Q: The target is a cytosolic fatty-acid binding domain protein from Cyclophyllidea tapeworms: MDGFLGTWKMVSSEGFDQVMIRLGVDYLTRKTGNAIKPVIKIERHPDLPDTFTLQTINTFRSTLVQFKLGEPFLETTVDGRKVKTVITLEKSEHGGSWILRQCQVGDKVADIERRLVGSNEMHVVRSQ

The starting binder is an antibody Fv, numbered sequentially along each chain: VH: QVQLQESGPGLVAPSQSLSITCTVSGFSLTSYFVNWVRQPPGKGLEWLGMIDTDGGTYYNSALKSRLSISKDNSKSQVFLKMNSLHTDDTARYYCARLDVDYFDYWGQGTTLTVSS VL: DIVLTQSPASLSASVGETVTITCRASGNINHVLAWYQQKQGKSPQLLVYYANTLEDGVPSRFSGSGSGTQYSLKINSLQPDDFGSYYCQHMEGGRSTFGGGTKLEIK

Backbone model:
Amino acid sequence: MDGFLGTWKMVSSEGFDQVMIRLGVDYLTRKTGNAIKPVIKIERHPDLPDTFTLQTINTFRSTLVQFKLGEPFLETTVDGRKVKTVITLEKSEHGGSWILRQCQVGDKVADIERRLVGSNEMHVVRSQ
Amino acid sequence: QVQLQESGPGLVAPSQSLSITCTVSGFSLTSYFVNWVRQPPGKGLEWLGMIDTDGGTYYNSALKSRLSISKDNSKSQVFLKMNSLHTDDTARYYCARLDVDYFDYWGQGTTLTVSS
Amino acid sequence: DIVLTQSPASLSASVGETVTITCRASGNINHVLAWYQQKQGKSPQLLVYYANTLEDGVPSRFSGSGSGTQYSLKINSLQPDDFGSYYCQHMEGGRSTFGGGTKLEIK
């Protein structure tokens, strides 16, 4: 989880693939001039053990969820869908990297895979 | 480099209308929202309104009946109009670029004095 | 609409001191809060966004913190260049609001 913690801004999106960069690092610059792309903040809960927060933010609204890895919870996504979600931390098939997986089950199933590229880049793959 | 610059009339009589232009460079009005903020002499910042990339407008609820924001994407200009001016509208008027939720670039501001 | 209440409204401090400015929101704003510095006669400049993320080029002696409805800006080891006014700001529903400001003066 430690590598996924932080504030992340989407800098590119192509089909179902997204690249996000960590905010607050001196040598990184914001790569796009687009104010519409969402920001994601992933943190440890300050008071609850084994608990994390995932926040999604745009100009008009934000959502905040608390979760424990592997435990189901209910959320309303930033686009208004009501889903049952499980977030897990999994090793990739190659055994060297971690995948933060978010599975959302509502009218349709959405699967979101988050992978770190170095310490300051996160690649996001969505499937539905 | 990102730049915003305000221009306006400087002095206007009460009950008249204000028109201020924000000219931007270094970014596109189709990629960023632009906001208007004012500051009366010796006082704090007051948000006036915003125009989004598609031309949607959002206003301070207390001032909504008197405000109109518009833009011309091809000229890189955003316009603020305020009707029915009174002396309390005397302030420095800024335009600022919004990056999702915060203002990363500001113009230098232009002073409006409303006086008989 | 969310109302932001800053305290104190004014503050006197000496170079080298540490100061804390607070911003209280009328409802939960979930870290969507920015801090700005405004020196006399100048435009505001962004210091902190998303409650605790420092803007590029801002000295590390500035830090933001808080959650829910309570947020703070801390300035360690004040320098002469730090005197001026400070504002918090929140954006929600396409509308923004500012705190009333805090004037930081040299003692």

Where do they meet?

A: The site spans target strands carrying Lys41, Glu43 and Ile57, a helical stretch around Ala35, and a loop bearing Thr59 and Phe60. Broadly, the light chain faces the strands, the heavy chain faces the helix, and both reach the loop. Every structure and binding outcome here is a computed prediction, not a measurement.

Q: Call the best design so far the template. What is the effect of heavy-chain Val100Gln + Tyr102Asp on binding?

A: Very unfavourable: predicted binding suffers badly. In the template, heavy-chain Val100 in CDR-H3 rests against target Ala35 and Asn58 and makes a backbone hydrogen bond to target Thr59, while heavy-chain Tyr102 only grazes target Arg30. The mutant cannot be placed reliably, so its contacts are unknown and neither mutation can be singled out.

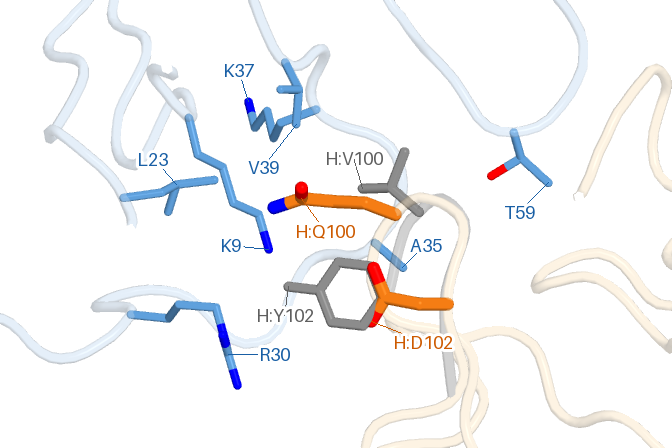
Heavy-chain Val100Gln + Tyr102Asp laid onto the template's pose, with old side chains gray, new ones orange, and target residues including Arg30, Ala35 and Thr59 blue. Each close-up shows one of several predicted models, with close polar atoms joined by dashes; only those that persist from model to model count as bonds in the text.

Q: How does light-chain Asn52Asp + Glu92Gln bind compared with the template?

A: It is predicted to bind far more weakly. Light-chain Asn52 originally hydrogen-bonds to target Lys41, and light-chain Glu92 brushes target Thr59 and Phe60. An aspartate near a lysine sounds attractive, but this mutant also lacks a trustworthy pose, so contacts cannot explain the drop.

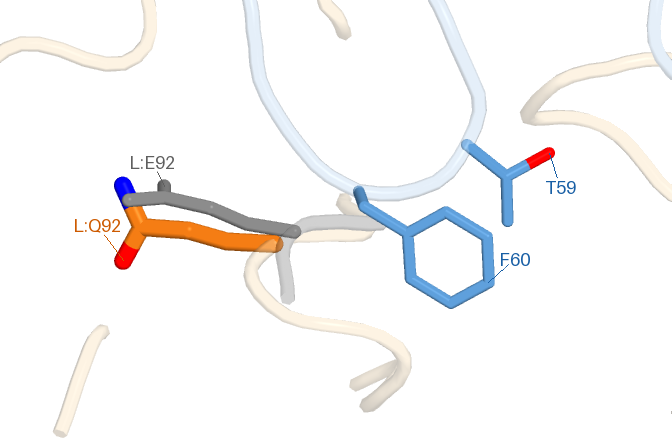
Light-chain Glu92Gln laid onto the template's pose, with target Thr59 and Phe60.

Q: Is light-chain His31Lys + Thr53Asp bad news for binding?

A: No, the prediction is good news, and this becomes the template. Light-chain His31 lies against target Lys41, whereas the new lysine forms a salt bridge with target Glu43. Light-chain position 53 trades contact with target Leu23 for a hydrogen bond to target Thr7 and a salt bridge with target Lys41. Light-chain Tyr50 also leaves target Leu23. Pairing both neighbouring target charges with their opposites plausibly outweighs the lost packing.

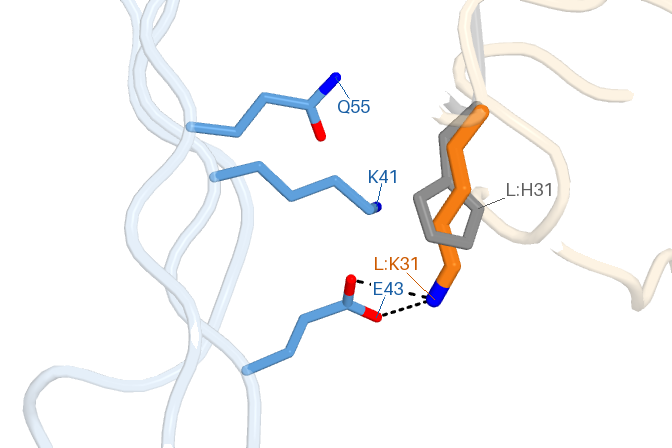
Light-chain His31Lys with target Lys41, Glu43 and Gln55.

Q: True or false: heavy-chain Asp101Ala + light-chain Asn30Leu + light-chain Asp56Ile weakens binding.

A: False, predicted binding strengthens, and all three join the template. Light-chain Leu30 keeps the backbone hydrogen bond to target Gln55 and adds packing against target Ser62 and Thr63. Light-chain position 56 goes from skimming target Tyr27 to lying against target Asp26. Heavy-chain position 101 stays marginal, while its neighbour Val100 shifts from target Val39 to Ile57. Extra packing and less negative charge near target Asp26 may both help, but the contributions cannot be separated.

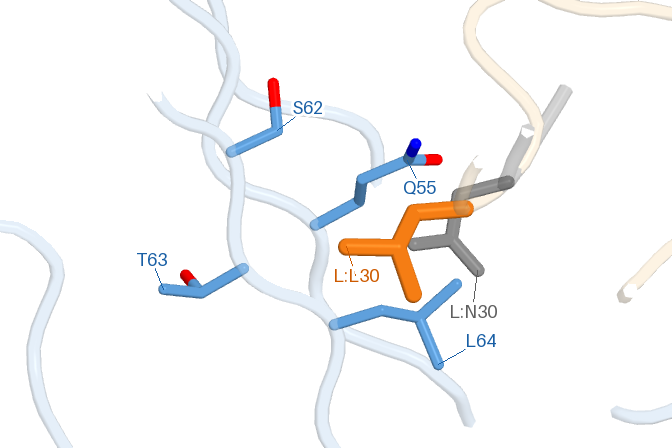
Light-chain Asn30Leu with target Gln55, Ser62, Thr63 and Leu64.

Q: Characterise the effect of heavy-chain Val100Ser.

A: Unfavourable: modelled binding suffers. Serine retains the backbone hydrogen bond to target Thr59 but loses valine's packing against target Ala35, Ile57 and Asn58. This suggests that the branched, nonpolar side chain matters beyond what the backbone supplies.

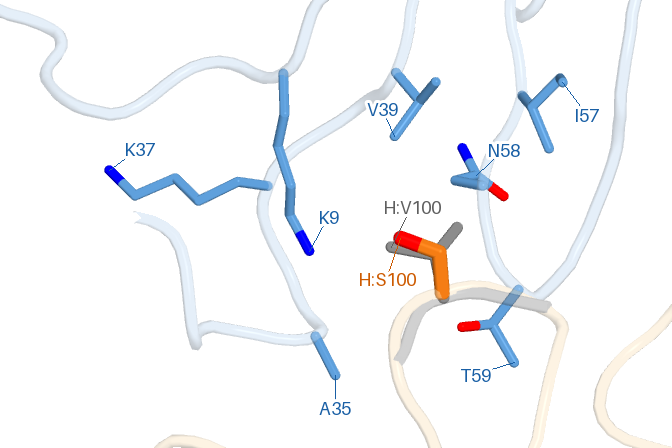
Heavy-chain Val100Ser with target residues including Ala35, Ile57, Asn58 and Thr59.

Q: Describe how heavy-chain Leu98Ile + light-chain Gly94Thr binds relative to the template.

A: Much more weakly, by prediction. Heavy-chain Leu98 sits against target Thr59, but isoleucine merely grazes target Ala35. Light-chain Gly94 shares a backbone-to-backbone hydrogen bond with target Thr59, which threonine exchanges for contact with target Phe60. Heavy-chain Met50 and Tyr58 lose their hold on that loop too. Both new side chains branch close to the backbone, and either might disturb a close fit.

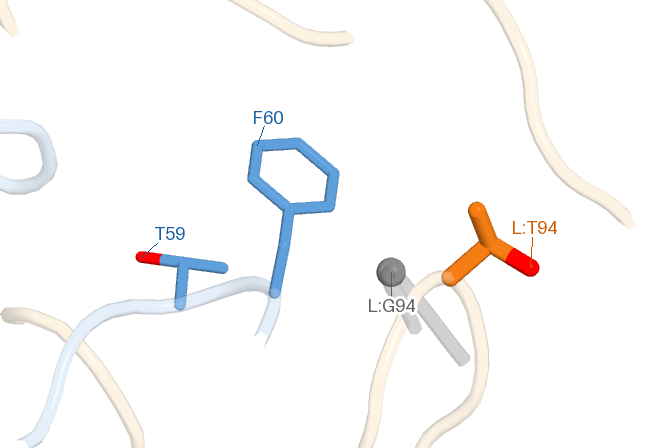
Light-chain Gly94Thr with target Thr59 and Phe60.

Q: Is heavy-chain Tyr58Leu + light-chain Tyr49Arg bad news?

A: Yes, very bad news for predicted binding. Heavy-chain Tyr58 lies against target Phe60, which leucine hardly reaches. Light-chain framework Tyr49 skims target Leu23 and Gly24, and arginine finds no lasting partner. Light-chain Tyr50 gains a backbone hydrogen bond to target Lys41, but heavy-chain Met50 and Leu98 and light-chain Met91 come away from target Thr59. A loosened grip on the loop is a likely cause.

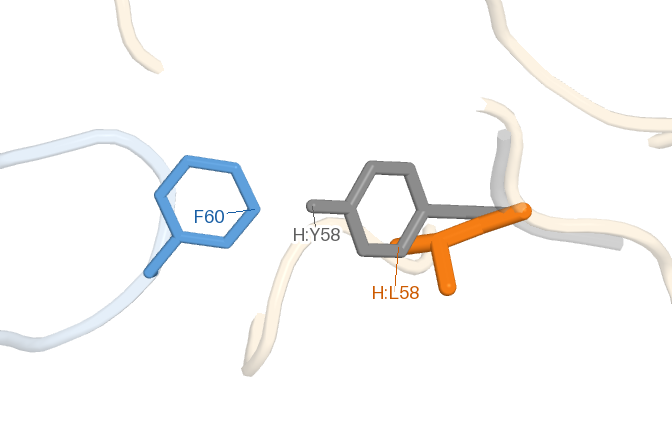
Heavy-chain Tyr58Leu with target Phe60.

Q: True or false: heavy-chain Gly56Asp makes a weaker binder.

A: False; computed binding barely shifts, and the template stays. Neither residue at this CDR-H2 position holds a contact with the target, which probably explains the tolerance. A new hydrogen bond between heavy-chain Tyr105 and target Tyr27 brings no evident benefit.

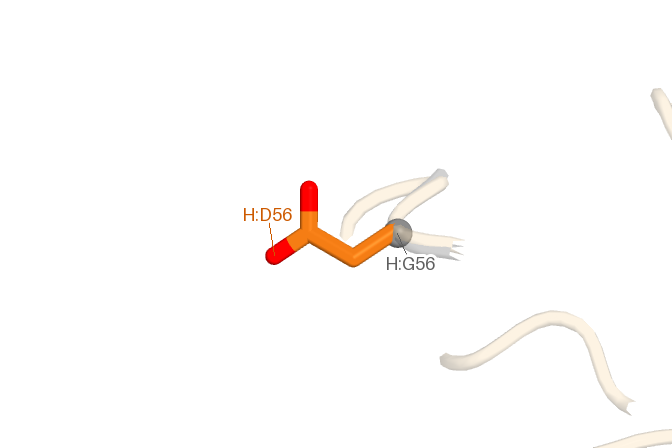
Heavy-chain Gly56Asp, with no target residue near enough to draw.

Q: What effect does heavy-chain Ser31Asp have?

A: Neutral: predicted binding is essentially unaltered, and serine is kept. Packing against target Asn34 goes, but the backbone-to-backbone hydrogen bond with target Ala35 survives. A bond between backbones can often accommodate a different side chain.

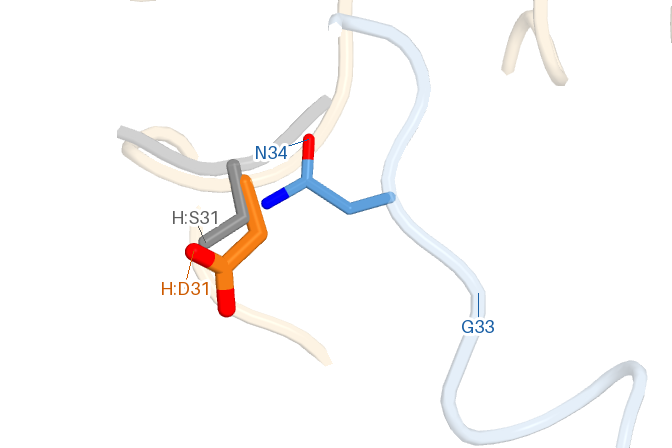
Heavy-chain Ser31Asp with target Gly33 and Asn34.

Q: How does light-chain Ala51Thr compare with the template?

A: It is predicted to bind more tightly and becomes the new template. Neither alanine nor threonine touches the target consistently, so direct contacts do not explain it. Elsewhere, light-chain Tyr50 gains a backbone hydrogen bond to target Lys41 and heavy-chain Val100 regains target Val39, while heavy-chain Tyr32 leaves target Asn34. Threonine may act indirectly by adjusting CDR-L2.

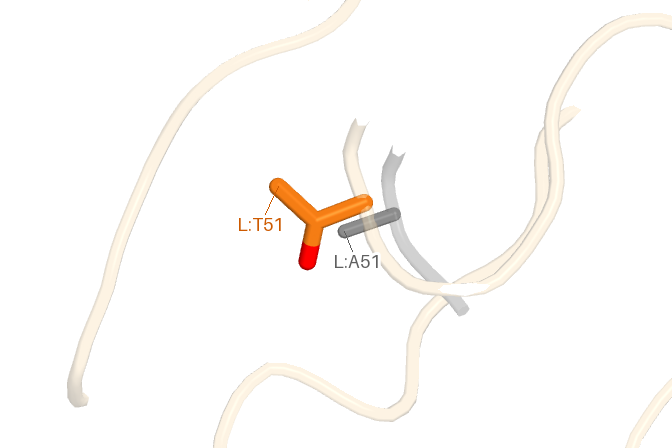
Light-chain Ala51Thr, with no target residue near enough to draw.

Q: Is heavy-chain Met50Arg bad news for binding?

A: Yes, predicted binding falls. Methionine nestles against target Thr59 and Phe60, whereas arginine offers only a hydrogen bond to the backbone of that threonine. Heavy-chain Phe33, Leu98 and Val100 also lose target Phe60, Thr59 and Val39, respectively. A long, charged side chain seems to fit poorly in this largely nonpolar cluster.

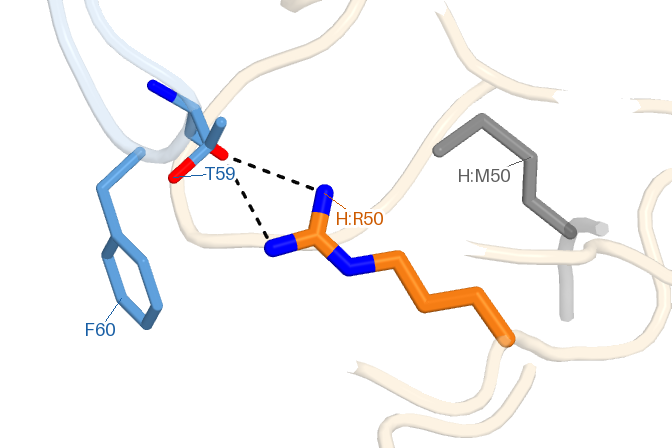
Heavy-chain Met50Arg with target Thr59 and Phe60.

Q: True or false: heavy-chain Asp52Asn + heavy-chain Asp54Thr + light-chain Tyr49Val weakens binding.

A: True, it becomes weaker in the model. Heavy-chain Asp52 has no stable contact, heavy-chain Asp54 only brushes target Lys31, and light-chain Tyr49 only brushes target Lys41. None of the replacements engages the target. Heavy-chain Val100 loses target Val39, yet heavy-chain Tyr105 picks up target Tyr27 and Lys31, and light-chain Glu55 gains packing against target Arg30. These mixed changes give no clear explanation.

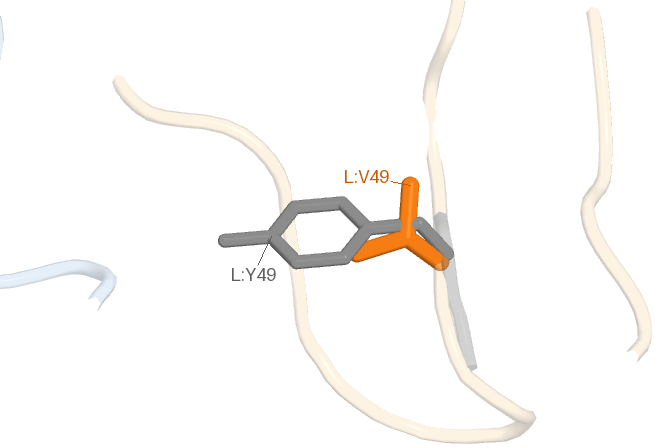
Light-chain Tyr49Val, with the template laid onto the mutant's pose and no target residue near enough to draw.

Q: Characterise the effect of heavy-chain Phe33Glu.

A: Strongly unfavourable: expected binding suffers greatly. This CDR-H1 ring spans target Ala35, Ile36, Thr59 and Phe60, linking the helix end to the loop. Glutamate keeps just a glancing contact with target Thr59. The patch apparently needs a broad hydrophobic surface, which a carboxylate cannot provide.

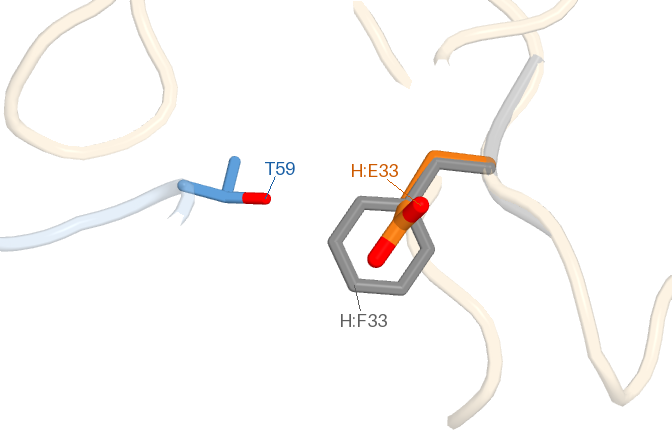
Heavy-chain Phe33Glu with target Thr59, the template laid onto the mutant's pose.

Q: Describe how heavy-chain Leu98Ile + heavy-chain Asp99Tyr + light-chain Asn52Ser binds.

A: It is predicted to bind far more weakly than the template. Heavy-chain position 99 swaps a salt bridge with target Lys9 for packing against that lysine and target Ala35. Heavy-chain Ile98 scarcely reaches target Thr59, where leucine packs, and heavy-chain Val100 loses target Val39. Light-chain Ser52 keeps the hydrogen bond to target Lys41 but drops the one to target Glu43. Both mutants containing heavy-chain Leu98Ile fare badly, which casts suspicion on it without isolating it.

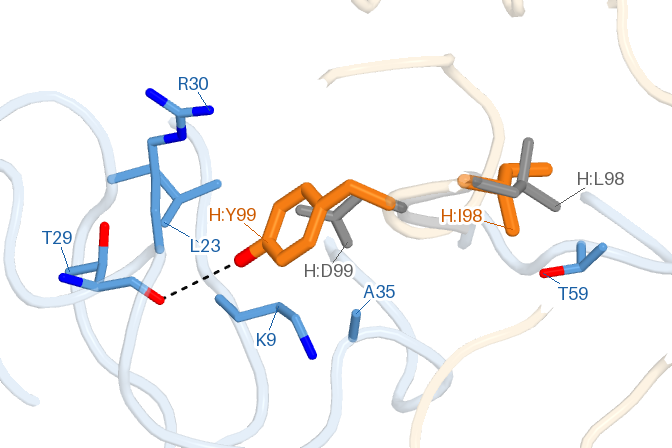
Heavy-chain Leu98Ile + Asp99Tyr with target residues including Lys9, Ala35 and Thr59, the template laid onto the mutant's pose.

Q: Is light-chain Met91Gly bad news?

A: No, the prediction is neither good nor bad, and methionine stays. Glycine gives up the contact with target Thr59, as does heavy-chain Leu98. Some packing around that threonine thus appears dispensable, so its loss alone probably does not explain the heavy-chain Leu98Ile mutants.

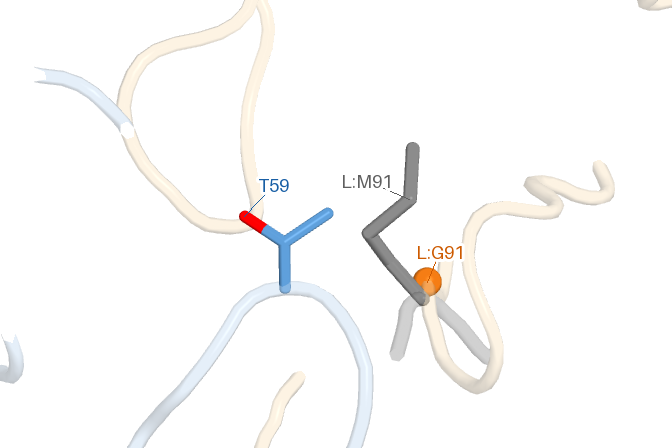
Light-chain Met91Gly with target Thr59.

Q: True or false: light-chain Leu30Asn + Lys31Phe + Asn52Asp makes a weaker binder.

A: True, far weaker by prediction. Light-chain Asn30 retains the backbone bond to target Gln55 but loses leucine's contact with target Leu64. Light-chain Phe31 lies against both those residues but forfeits lysine's salt bridge with target Glu43. Light-chain Asn52 hydrogen-bonds to target Lys41 and Glu43, whereas aspartate forms a salt bridge with the first and sits close to the like charge of the second. Light-chain Tyr50 also loses its backbone bond to target Lys41. Replacing attraction with repulsion at target Glu43 plausibly contributes.

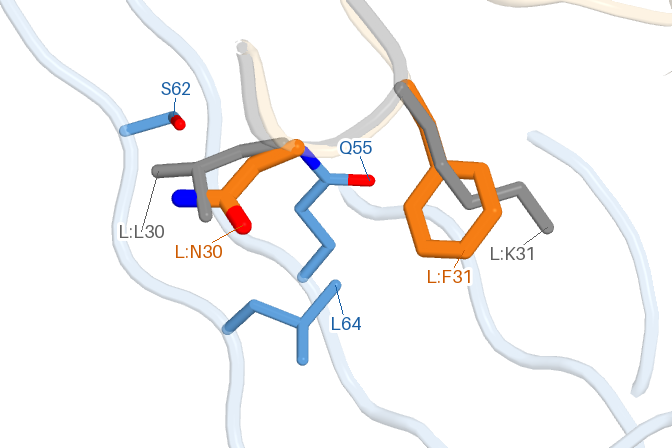
Light-chain Leu30Asn + Lys31Phe with target Gln55, Ser62 and Leu64, the template laid onto the mutant's pose.

Q: What is the effect of light-chain Asp53Thr?

A: Very unfavourable: predicted binding drops sharply. Threonine still hydrogen-bonds to target Thr7, but the salt bridge with target Lys41 becomes an ordinary hydrogen bond. Heavy-chain Val100 loses target Val39 and light-chain Lys31 loses target Leu64, though heavy-chain Tyr32 regains target Asn34. This reversion isolates the aspartate and suggests that its charge is what counts.

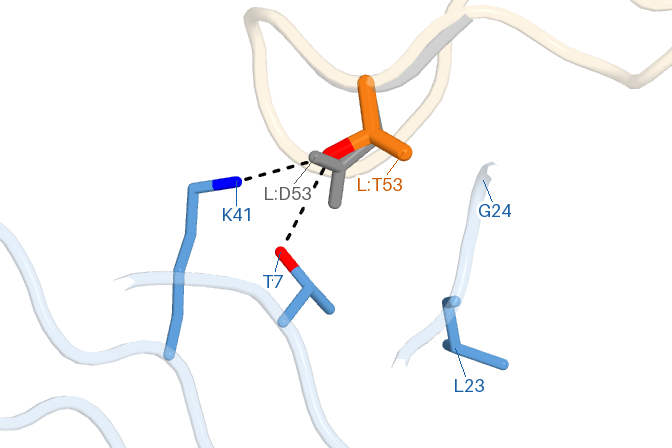
Light-chain Asp53Thr with target Thr7, Leu23, Gly24 and Lys41, the template laid onto the mutant's pose.

Q: Which design comes out best overall?

A: The template carrying heavy-chain Asp101Ala and light-chain Asn30Leu + His31Lys + Ala51Thr + Thr53Asp + Asp56Ile. It is predicted to bind far better than the start, with a confidently modelled interface. Its sequence is: VH: QVQLQESGPGLVAPSQSLSITCTVSGFSLTSYFVNWVRQPPGKGLEWLGMIDTDGGTYYNSALKSRLSISKDNSKSQVFLKMNSLHTDDTARYYCARLDVAYFDYWGQGTTLTVSS VL: DIVLTQSPASLSASVGETVTITCRASGNILKVLAWYQQKQGKSPQLLVYYTNDLEIGVPSRFSGSGSGTQYSLKINSLQPDDFGSYYCQHMEGGRSTFGGGTKLEIK

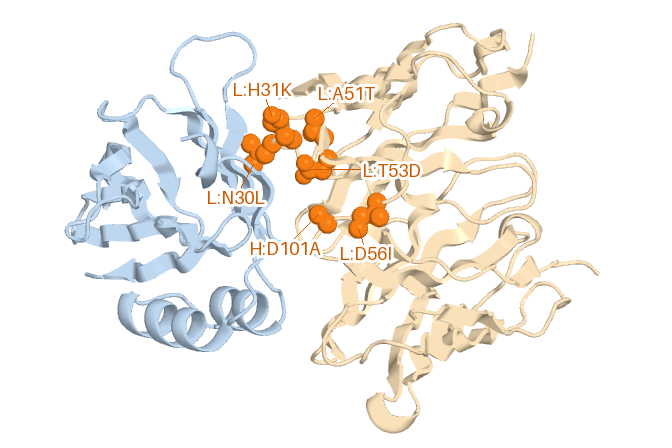
The whole final complex, with the target pale blue, the binder pale orange, and side chains that differ from the start as orange spheres.

Q: What does this target want from a binder?

A: Along the strands, the predictions favour complementary charges. The clearest case is light-chain Asp53 opposite target Lys41. Light-chain Lys31 opposite target Glu43, neutral light-chain Asn52 bonding to both charges, and heavy-chain Asp99 opposite target Lys9 fit the pattern, although their evidence comes from combined mutations.

Around target Ala35, Ile57, Thr59 and Phe60, they favour hydrophobic packing: an aromatic ring at heavy-chain 33, methionine at heavy-chain 50 and valine at heavy-chain 100. Less certainly, they support keeping heavy-chain Tyr58 and Leu98 and light-chain Leu30 and Gly94. They also favour light-chain Thr51, seemingly for indirect support.

They disfavour charged or small polar replacements in that hydrophobic cluster, removing the negative charge at light-chain 53, and probably adding one at light-chain 52, beside target Glu43.